# Minibinder variants against Thermotoga maritima KhpA

The target was the RNA-binding protein KhpA from Thermotoga maritima.

Target sequence: MKELLEKILRGIVKHPEEVVVMEFDEEGKKVYEIVVNEEDVGQVIGKDGRTIKSLKILLSALMGDSKEITIKVVR

Starting minibinder: SMTFEEFKRKFYESMKTGEPVEIPFPGGGVIKIWASNEVIELEIFNSKGELLFRKLINPKKMKKLLKDLGSEKQRTIFIRILFIAALIIYEMQ

Modelled complex:
């Protein structure tokens, strides 16, 4: 999951070398914290959060597990 | 092989026809993606035609979001993420 998320993010940002993804377990839920170049924050979140919501939907489906995942862009 | 623009065009055709988008690879493997009004299905086959990977992706939430907010840009971003994810999963097989 972490590696897939990293590779997807690197495919949509201007500065792929600055992409960092960290994975945490919080009470049976996966939490992903994302660091990207400041210029890429808007691209990753997308208008009204639509890009980050797309990532959540696709990753949840592809992992095939019913657990909710959380994706946060951190500064 | 297949460019994102070519994939996007075929993705929309798949939504109309029900036929899969097929992404062939030089080694004989293929990705098949069905896009329907309710479900996106991803399948990956090796050169012998054996199924290596299959997932149903329920884009209902995403379709509603894209439709309600009306952005072609957001629909294109979704299709791009799907394309990239499919390619990465293929390479992981």
């Amino acid at each position: 999951m972490k590696e897939l998320l990293e590779k997807i993010l690197r495919g949509i940002v201007k500065h792929p070398e600055e992409v960092v993804v960290m994975e945490f377990d919080e009470e049976g839920k996966k939490v992903y914290e994302i660091v990207v170049n400041e210029e890429d924050v808007g691209q990753v979140i997308g208008k009204d959060g639509r890009t980050i919501k797309s990532l959540k939907i696709l990753l949840s489906a592809l992992m095939g597990d019913s657990k909710e995942i959380t994706i946060k862009v951190v500064r | 092989s297949m460019t994102f623009e070519e994939f996007k065009r075929k993705f929309y055709e798949s939504m109309k026809t029900g036929e899969p988008v097929e992404i062939p690879f030089p080694g004989g493997g293929v990705i098949k993606i069905w896009a329907s009004n309710e479900v996106i299905e991803l399948e990956i086959f090796n050169s012998k035609g054996e199924l290596l990977f299959r997932k149903l992706i329920n884009p209902k939430k995403m379709k509603k979001l894209l439709k309600d907010l009306g952005s072609e840009k957001q629909r294109t971003i979704f299709i791009r993420i799907l394309f990239i994810a499919a390619l990465i999963i293929y390479e992981m097989q």

All structures and binding effects were computed, and experiments might show otherwise.

## The hydrophobic surface around target L58

Binder F78, in helix 3, rested against target L58 and was mutated to isoleucine. The F78->I substitution was predicted to reduce affinity greatly relative to the starting design, which remained the baseline. The variant could not be placed reliably on the target. A shorter, beta-branched side chain may have failed to fill the space left by the ring.

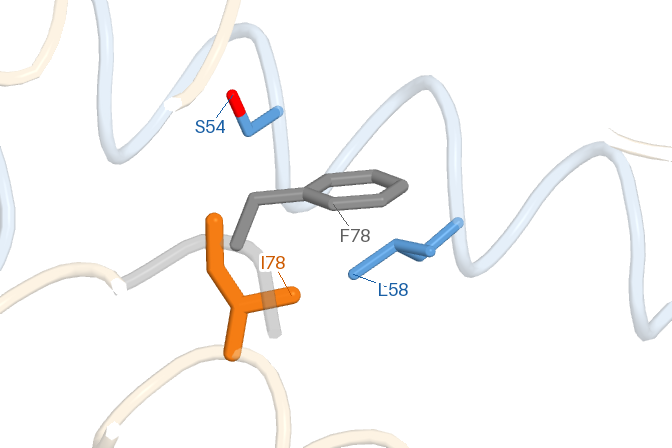
F78->I with target S54 and L58, showing the old side chain in gray, the new one in orange and target residues in blue. The close-ups each come from a single predicted structure, whose polar contacts are dashed; the text goes by what most predictions agree on, which may be fewer bonds.

L69->K altered a binder loop residue that grazed target R50, while F78->L replaced the ring against target L58. In simulations of the complex, this variant was predicted to bind less favorably than the baseline. K69 made no stable contact, and L78 only brushed target S54 and L58. Poorer packing at position 78 would fit both replacements of the phenylalanine, although the lysine may have contributed.

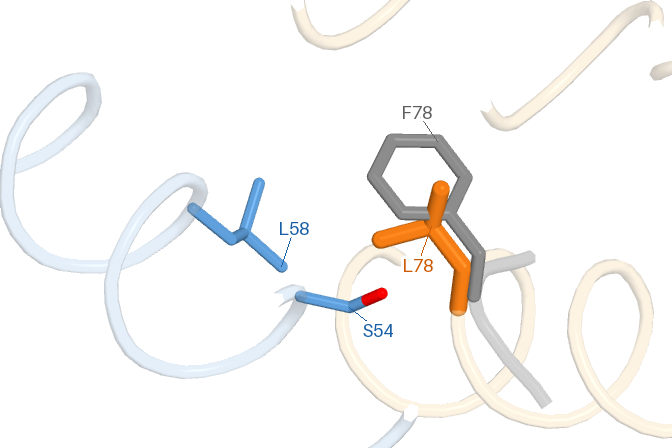
F78->L with target S54 and L58.

I57->F changed a residue in binder strand 4 that lay against target A61 and L62. In predicted binding, it was neither a gain nor a loss. The ring additionally reached target L58, but binder F78 and I81 lost their contacts with that residue, suggesting that packing was merely redistributed.

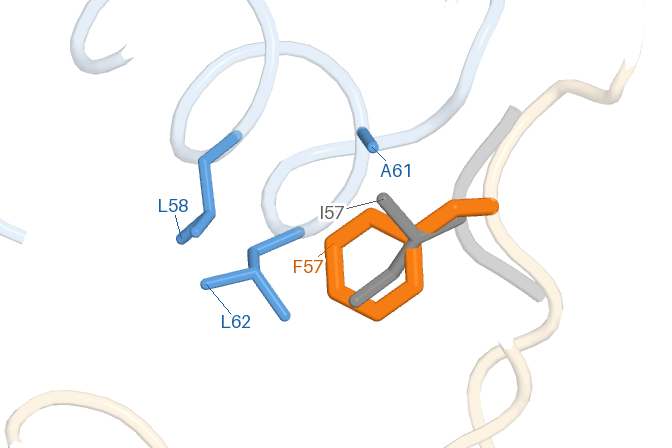
Binder I57->F with target L58, A61 and L62.

L69->T, at the loop position near target R50, was paired with A85->V, where helix 3 met target I8. With these mutations, modelled binding stayed about where it was. T69 had no lasting contact, whereas V85 touched target L4, I8 and L58. The binder shifted, gaining polar contacts and losing some hydrophobic ones, which may have offset each other.

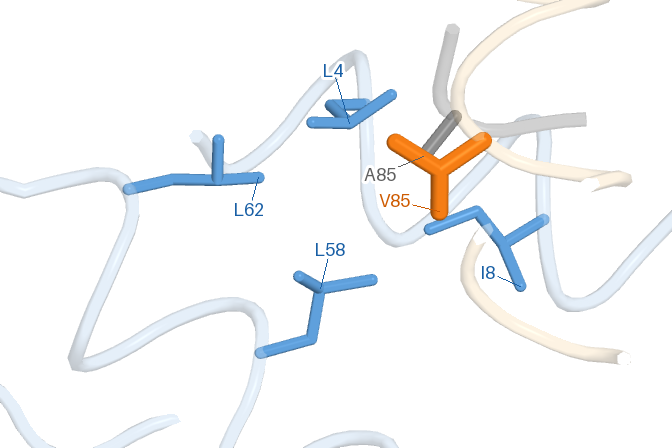
A85->V with target L4, I8, L58 and L62.

A85->V, opposite target I8, was next combined with K61->L in helix 2, where the lysine had skimmed target I57. The substitutions were predicted to be neutral with respect to affinity. L61 settled against target I57 and V85 against target I8 and L62, while binder I57 lost target A61. The contacts did not explain why the added packing brought no benefit.

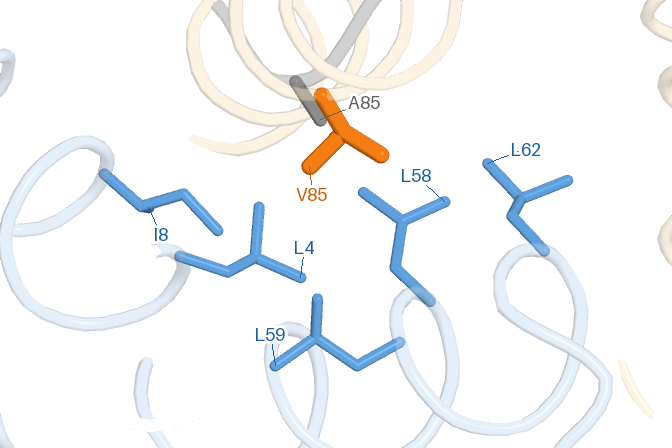
A85->V with target L4, I8, L58, L59 and L62.

K55->Y replaced a strand 4 residue lying on target L62, and L65->R a helix 2 residue in marginal contact with target R50 and K53. From the simulations, the variant was expected to bind about as favorably as the baseline, which was still the starting design. Y55 hydrogen-bonded to the backbone of target A61, L62 and G64, but R65 found no steady partner. The pose shifted, and lost contacts at binder I57, I84 and I89 possibly cancelled the gains.

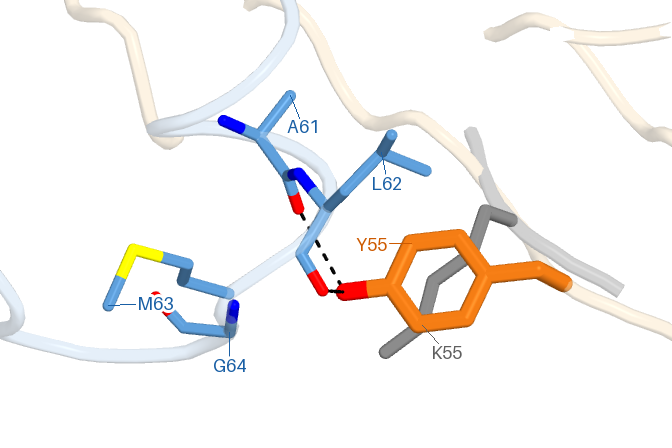
K55->Y with target A61, L62, M63 and G64.

## Binder helix 3 and strand 4

Q74->E placed a negative charge in helix 3, where the glutamine had leaned against target R50. In terms of predicted binding, it was a slight improvement, and the variant became the baseline. E74 formed a salt bridge with target R50. Glutamate is close to glutamine in size and shape, so charge complementarity was the likely source of the gain.

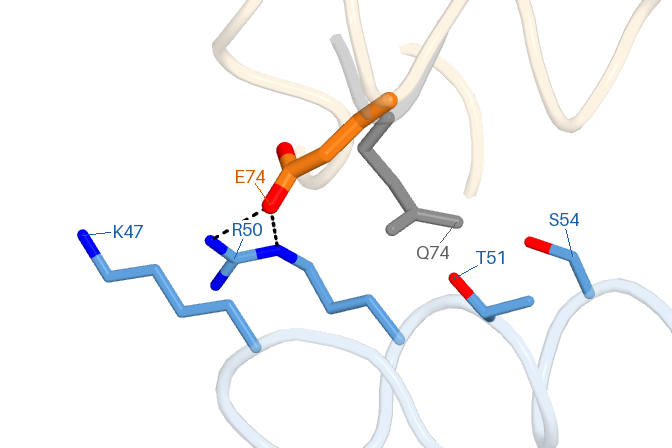
Q74->E with target K47, R50, T51 and S54.

L56->I changed a strand 4 residue that brushed target A61, and E74->D shortened the acid paired with target R50. Computed binding remained roughly level, and neither mutation was kept. I56 made no persistent contact, while D74 preserved the salt bridge. Either acid thus appeared able to reach the arginine in this setting.

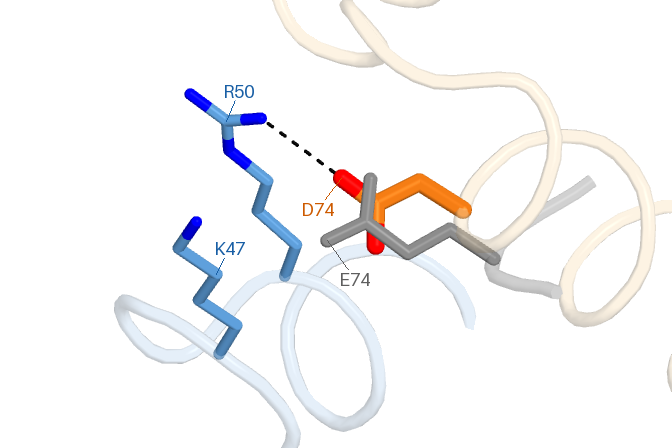
E74->D with target K47 and R50.

I81->M and I89->L both lay in helix 3, where I81 had contacted target I8 and L58, and I89 target L62. Together, the substitutions greatly enhanced predicted affinity, and both entered the baseline. M81 lay against target I8, I12 and L55, while L89 stayed on target L62. Flexible, unbranched methionine may have fitted this hydrophobic surface better, and both new residues generally suit helices better than isoleucine. Their separate contributions were not resolved.

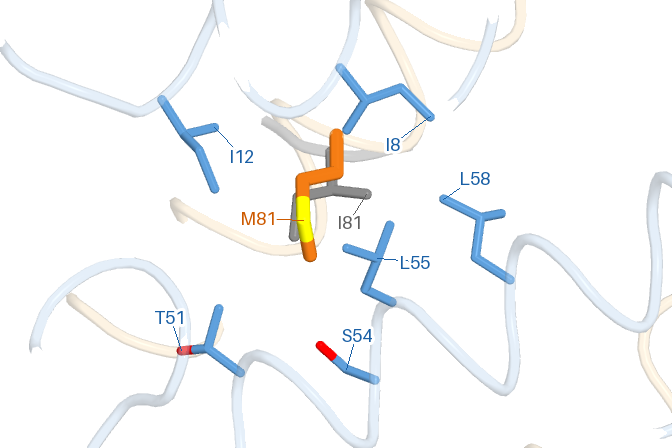
I81->M with target I8, I12, T51, S54, L55 and L58.

Binder I57->W enlarged the strand 4 side chain that touched target A61. In the simulated complex, the variant was predicted to bind less favorably than the baseline. W57 contacted target I57, L58, A61 and L62 and hydrogen-bonded to the target backbone. However, binder D68 lost a backbone hydrogen bond with target R50, and binder A85 lost target I8. Since phenylalanine had been tolerated on an earlier baseline, the larger indole may have been too bulky to leave the remaining interface undisturbed.

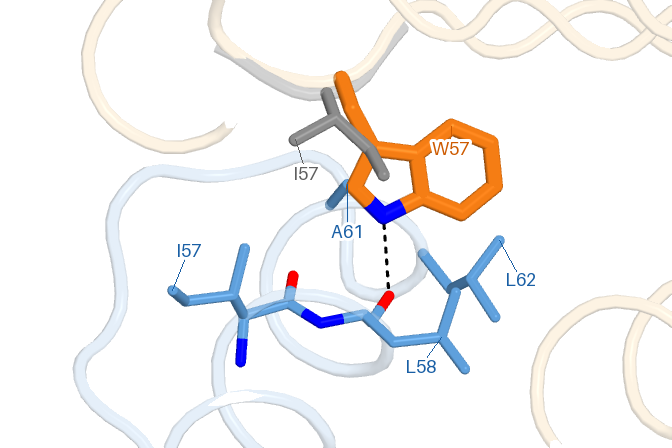
Binder I57->W with target I57, L58, A61 and L62.

E74->D, at the salt bridge to target R50, was combined with L82->S, at a helix 3 residue only lightly touching target L58. For predicted binding, this was a large step backward. No dependable pose emerged. Because aspartate had been tolerated earlier, suspicion fell on the serine, perhaps through lost hydrophobic support for helix 3, but that mutation was not examined alone.

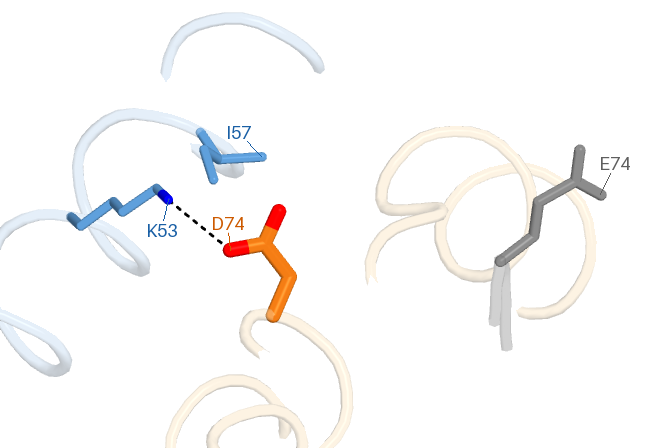
E74->D with target K53 and I57, the old binder superimposed on the new pose.

E74->M removed the charge facing target R50, and I84->N made polar a helix 3 position that covered target I8 and G11. Here, modelled binding became much worse. The geometry of the complex was too uncertain to assign contacts. Loss of the salt bridge, a polar amide on a nonpolar surface, or both could have been responsible.

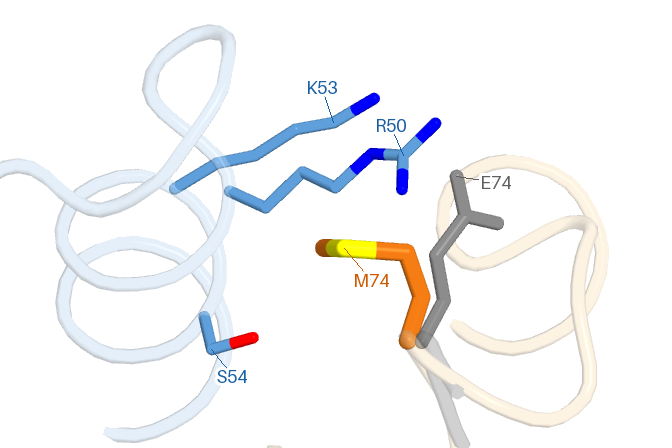
E74->M with target R50, K53 and S54, the old binder superimposed on the new pose.

## Binder helices 2 and 3

K61->Q and D68->L removed two charges from helix 2, where K61 had grazed target I57 and D68 had made a backbone hydrogen bond with target R50. The substitutions were predicted to enhance affinity greatly, and both were carried forward. Q61 rested on target I57, L68 lay across target R50, K53 and S54, and binder F78 regained target L58. Arginine and lysine have long aliphatic stems that can suit a leucine, which may explain part of the gain, though neither mutation was isolated.

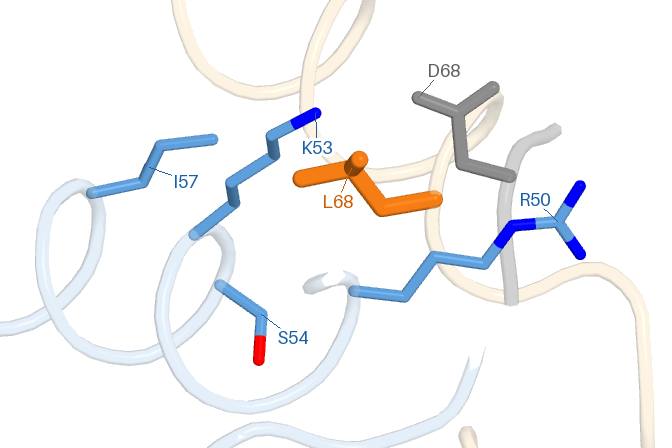
D68->L with target R50, K53, S54 and I57.

E74->W replaced the glutamate that both lay against target R50 and paired with its charge. In simulations, this variant was predicted to bind far less favorably than the baseline. It yielded no trustworthy pose. Uncharged glutamine had been only slightly inferior to glutamate, so the bulk of tryptophan probably mattered beyond the lost charge.

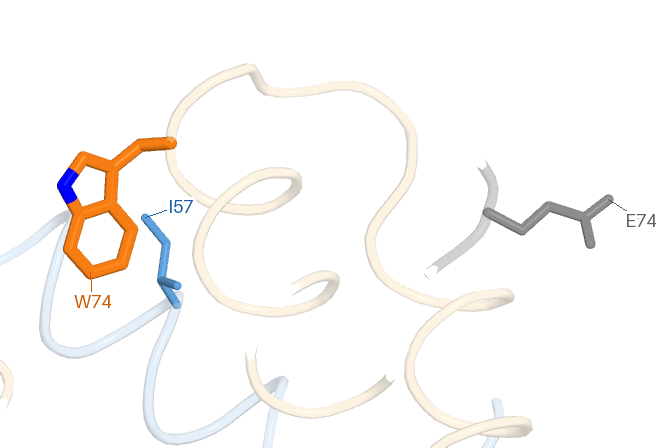
E74->W with target I57, the old binder superimposed on the new pose.

K55->S shortened the side chain on target L62, and A85->K lengthened the one facing target I8. In computed binding, the pair was a major step back from the baseline. The binder's position could not be established. Valine had been tolerated at position 85, so burial of a long, charged lysine was a plausible cause, although lost packing at position 55 could not be excluded.

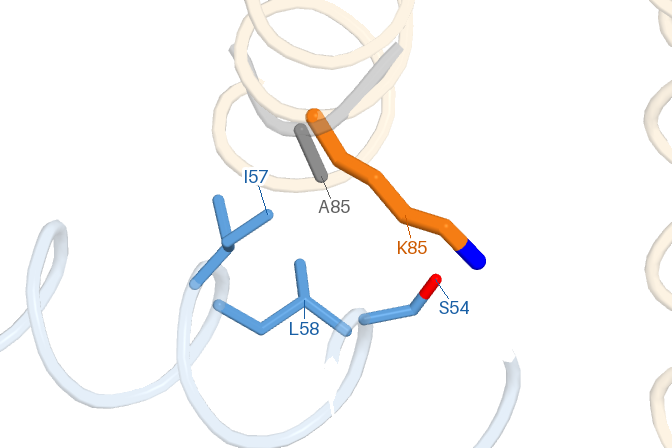
A85->K with target S54, I57 and L58, the old binder superimposed on the new pose.

L68->W and I88->W enlarged two binder residues, the first touching target R50, K53 and S54 and the second, in helix 3, target L4 and K7. With both tryptophans, predicted binding stayed essentially unchanged, and the baseline was retained. W68 additionally reached target I57 and W88 target E3, but packing was lost at binder I57, E74 and A85. The rings seemed to trade one set of contacts for another.

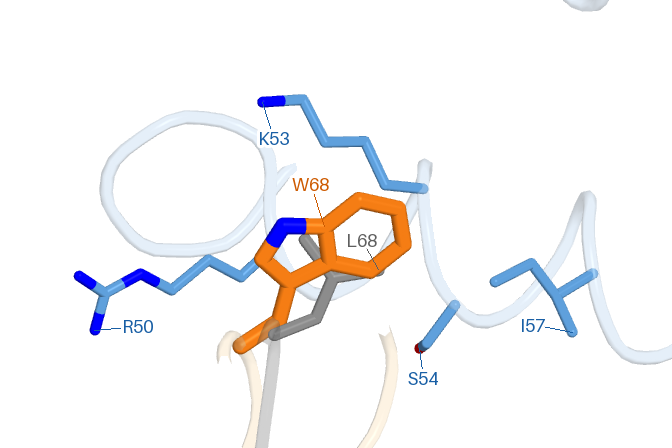
L68->W with target R50, K53, S54 and I57.

## The interface as a whole

The best design carried K61->Q, D68->L, Q74->E, I81->M and I89->L. It was predicted to bind far better than the starting design, with a confidently modelled interface.

Final sequence: SMTFEEFKRKFYESMKTGEPVEIPFPGGGVIKIWASNEVIELEIFNSKGELLFRKLINPKQMKKLLKLLGSEKERTIFIRMLFIAALILYEMQ

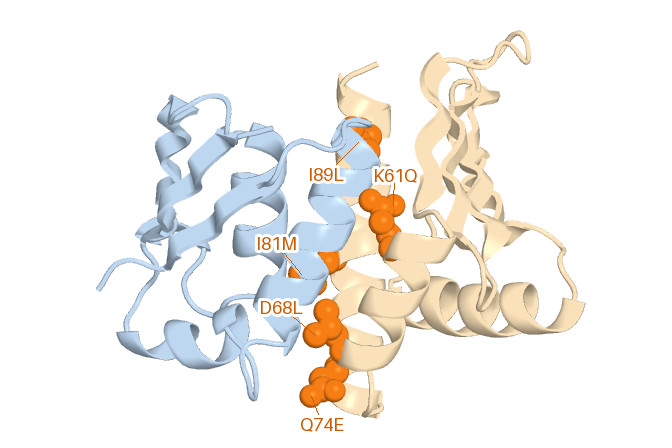
The final complex, with the target in pale blue, the binder in pale orange and side chains that differ from the start as orange spheres.

The predictions favored a hydrophobic face on binder helix 3, with aromatic F78 against target L58 and flexible M81 among target I8, I12, T51 and L55. Nonpolar I84, A85, I88 and L89 extended that face over target L4, K7, I8, G11 and L62, with strand 4 residues K55 and I57 covering target L62 and A61. Opposite target R50, the predictions modestly favored an acid at binder position 74. On helix 2, they favored uncharged Q61 and L68 together, flanking L65 along the target helix from R50 to I57.

The predictions disfavored smaller aliphatic residues at binder position 78 and tryptophan at 57 or 74. Polar or charged residues at 82, 84 and 85 also appeared best avoided, although that evidence came only from paired mutations. Larger side chains often brought no predicted benefit when their new contacts displaced existing ones.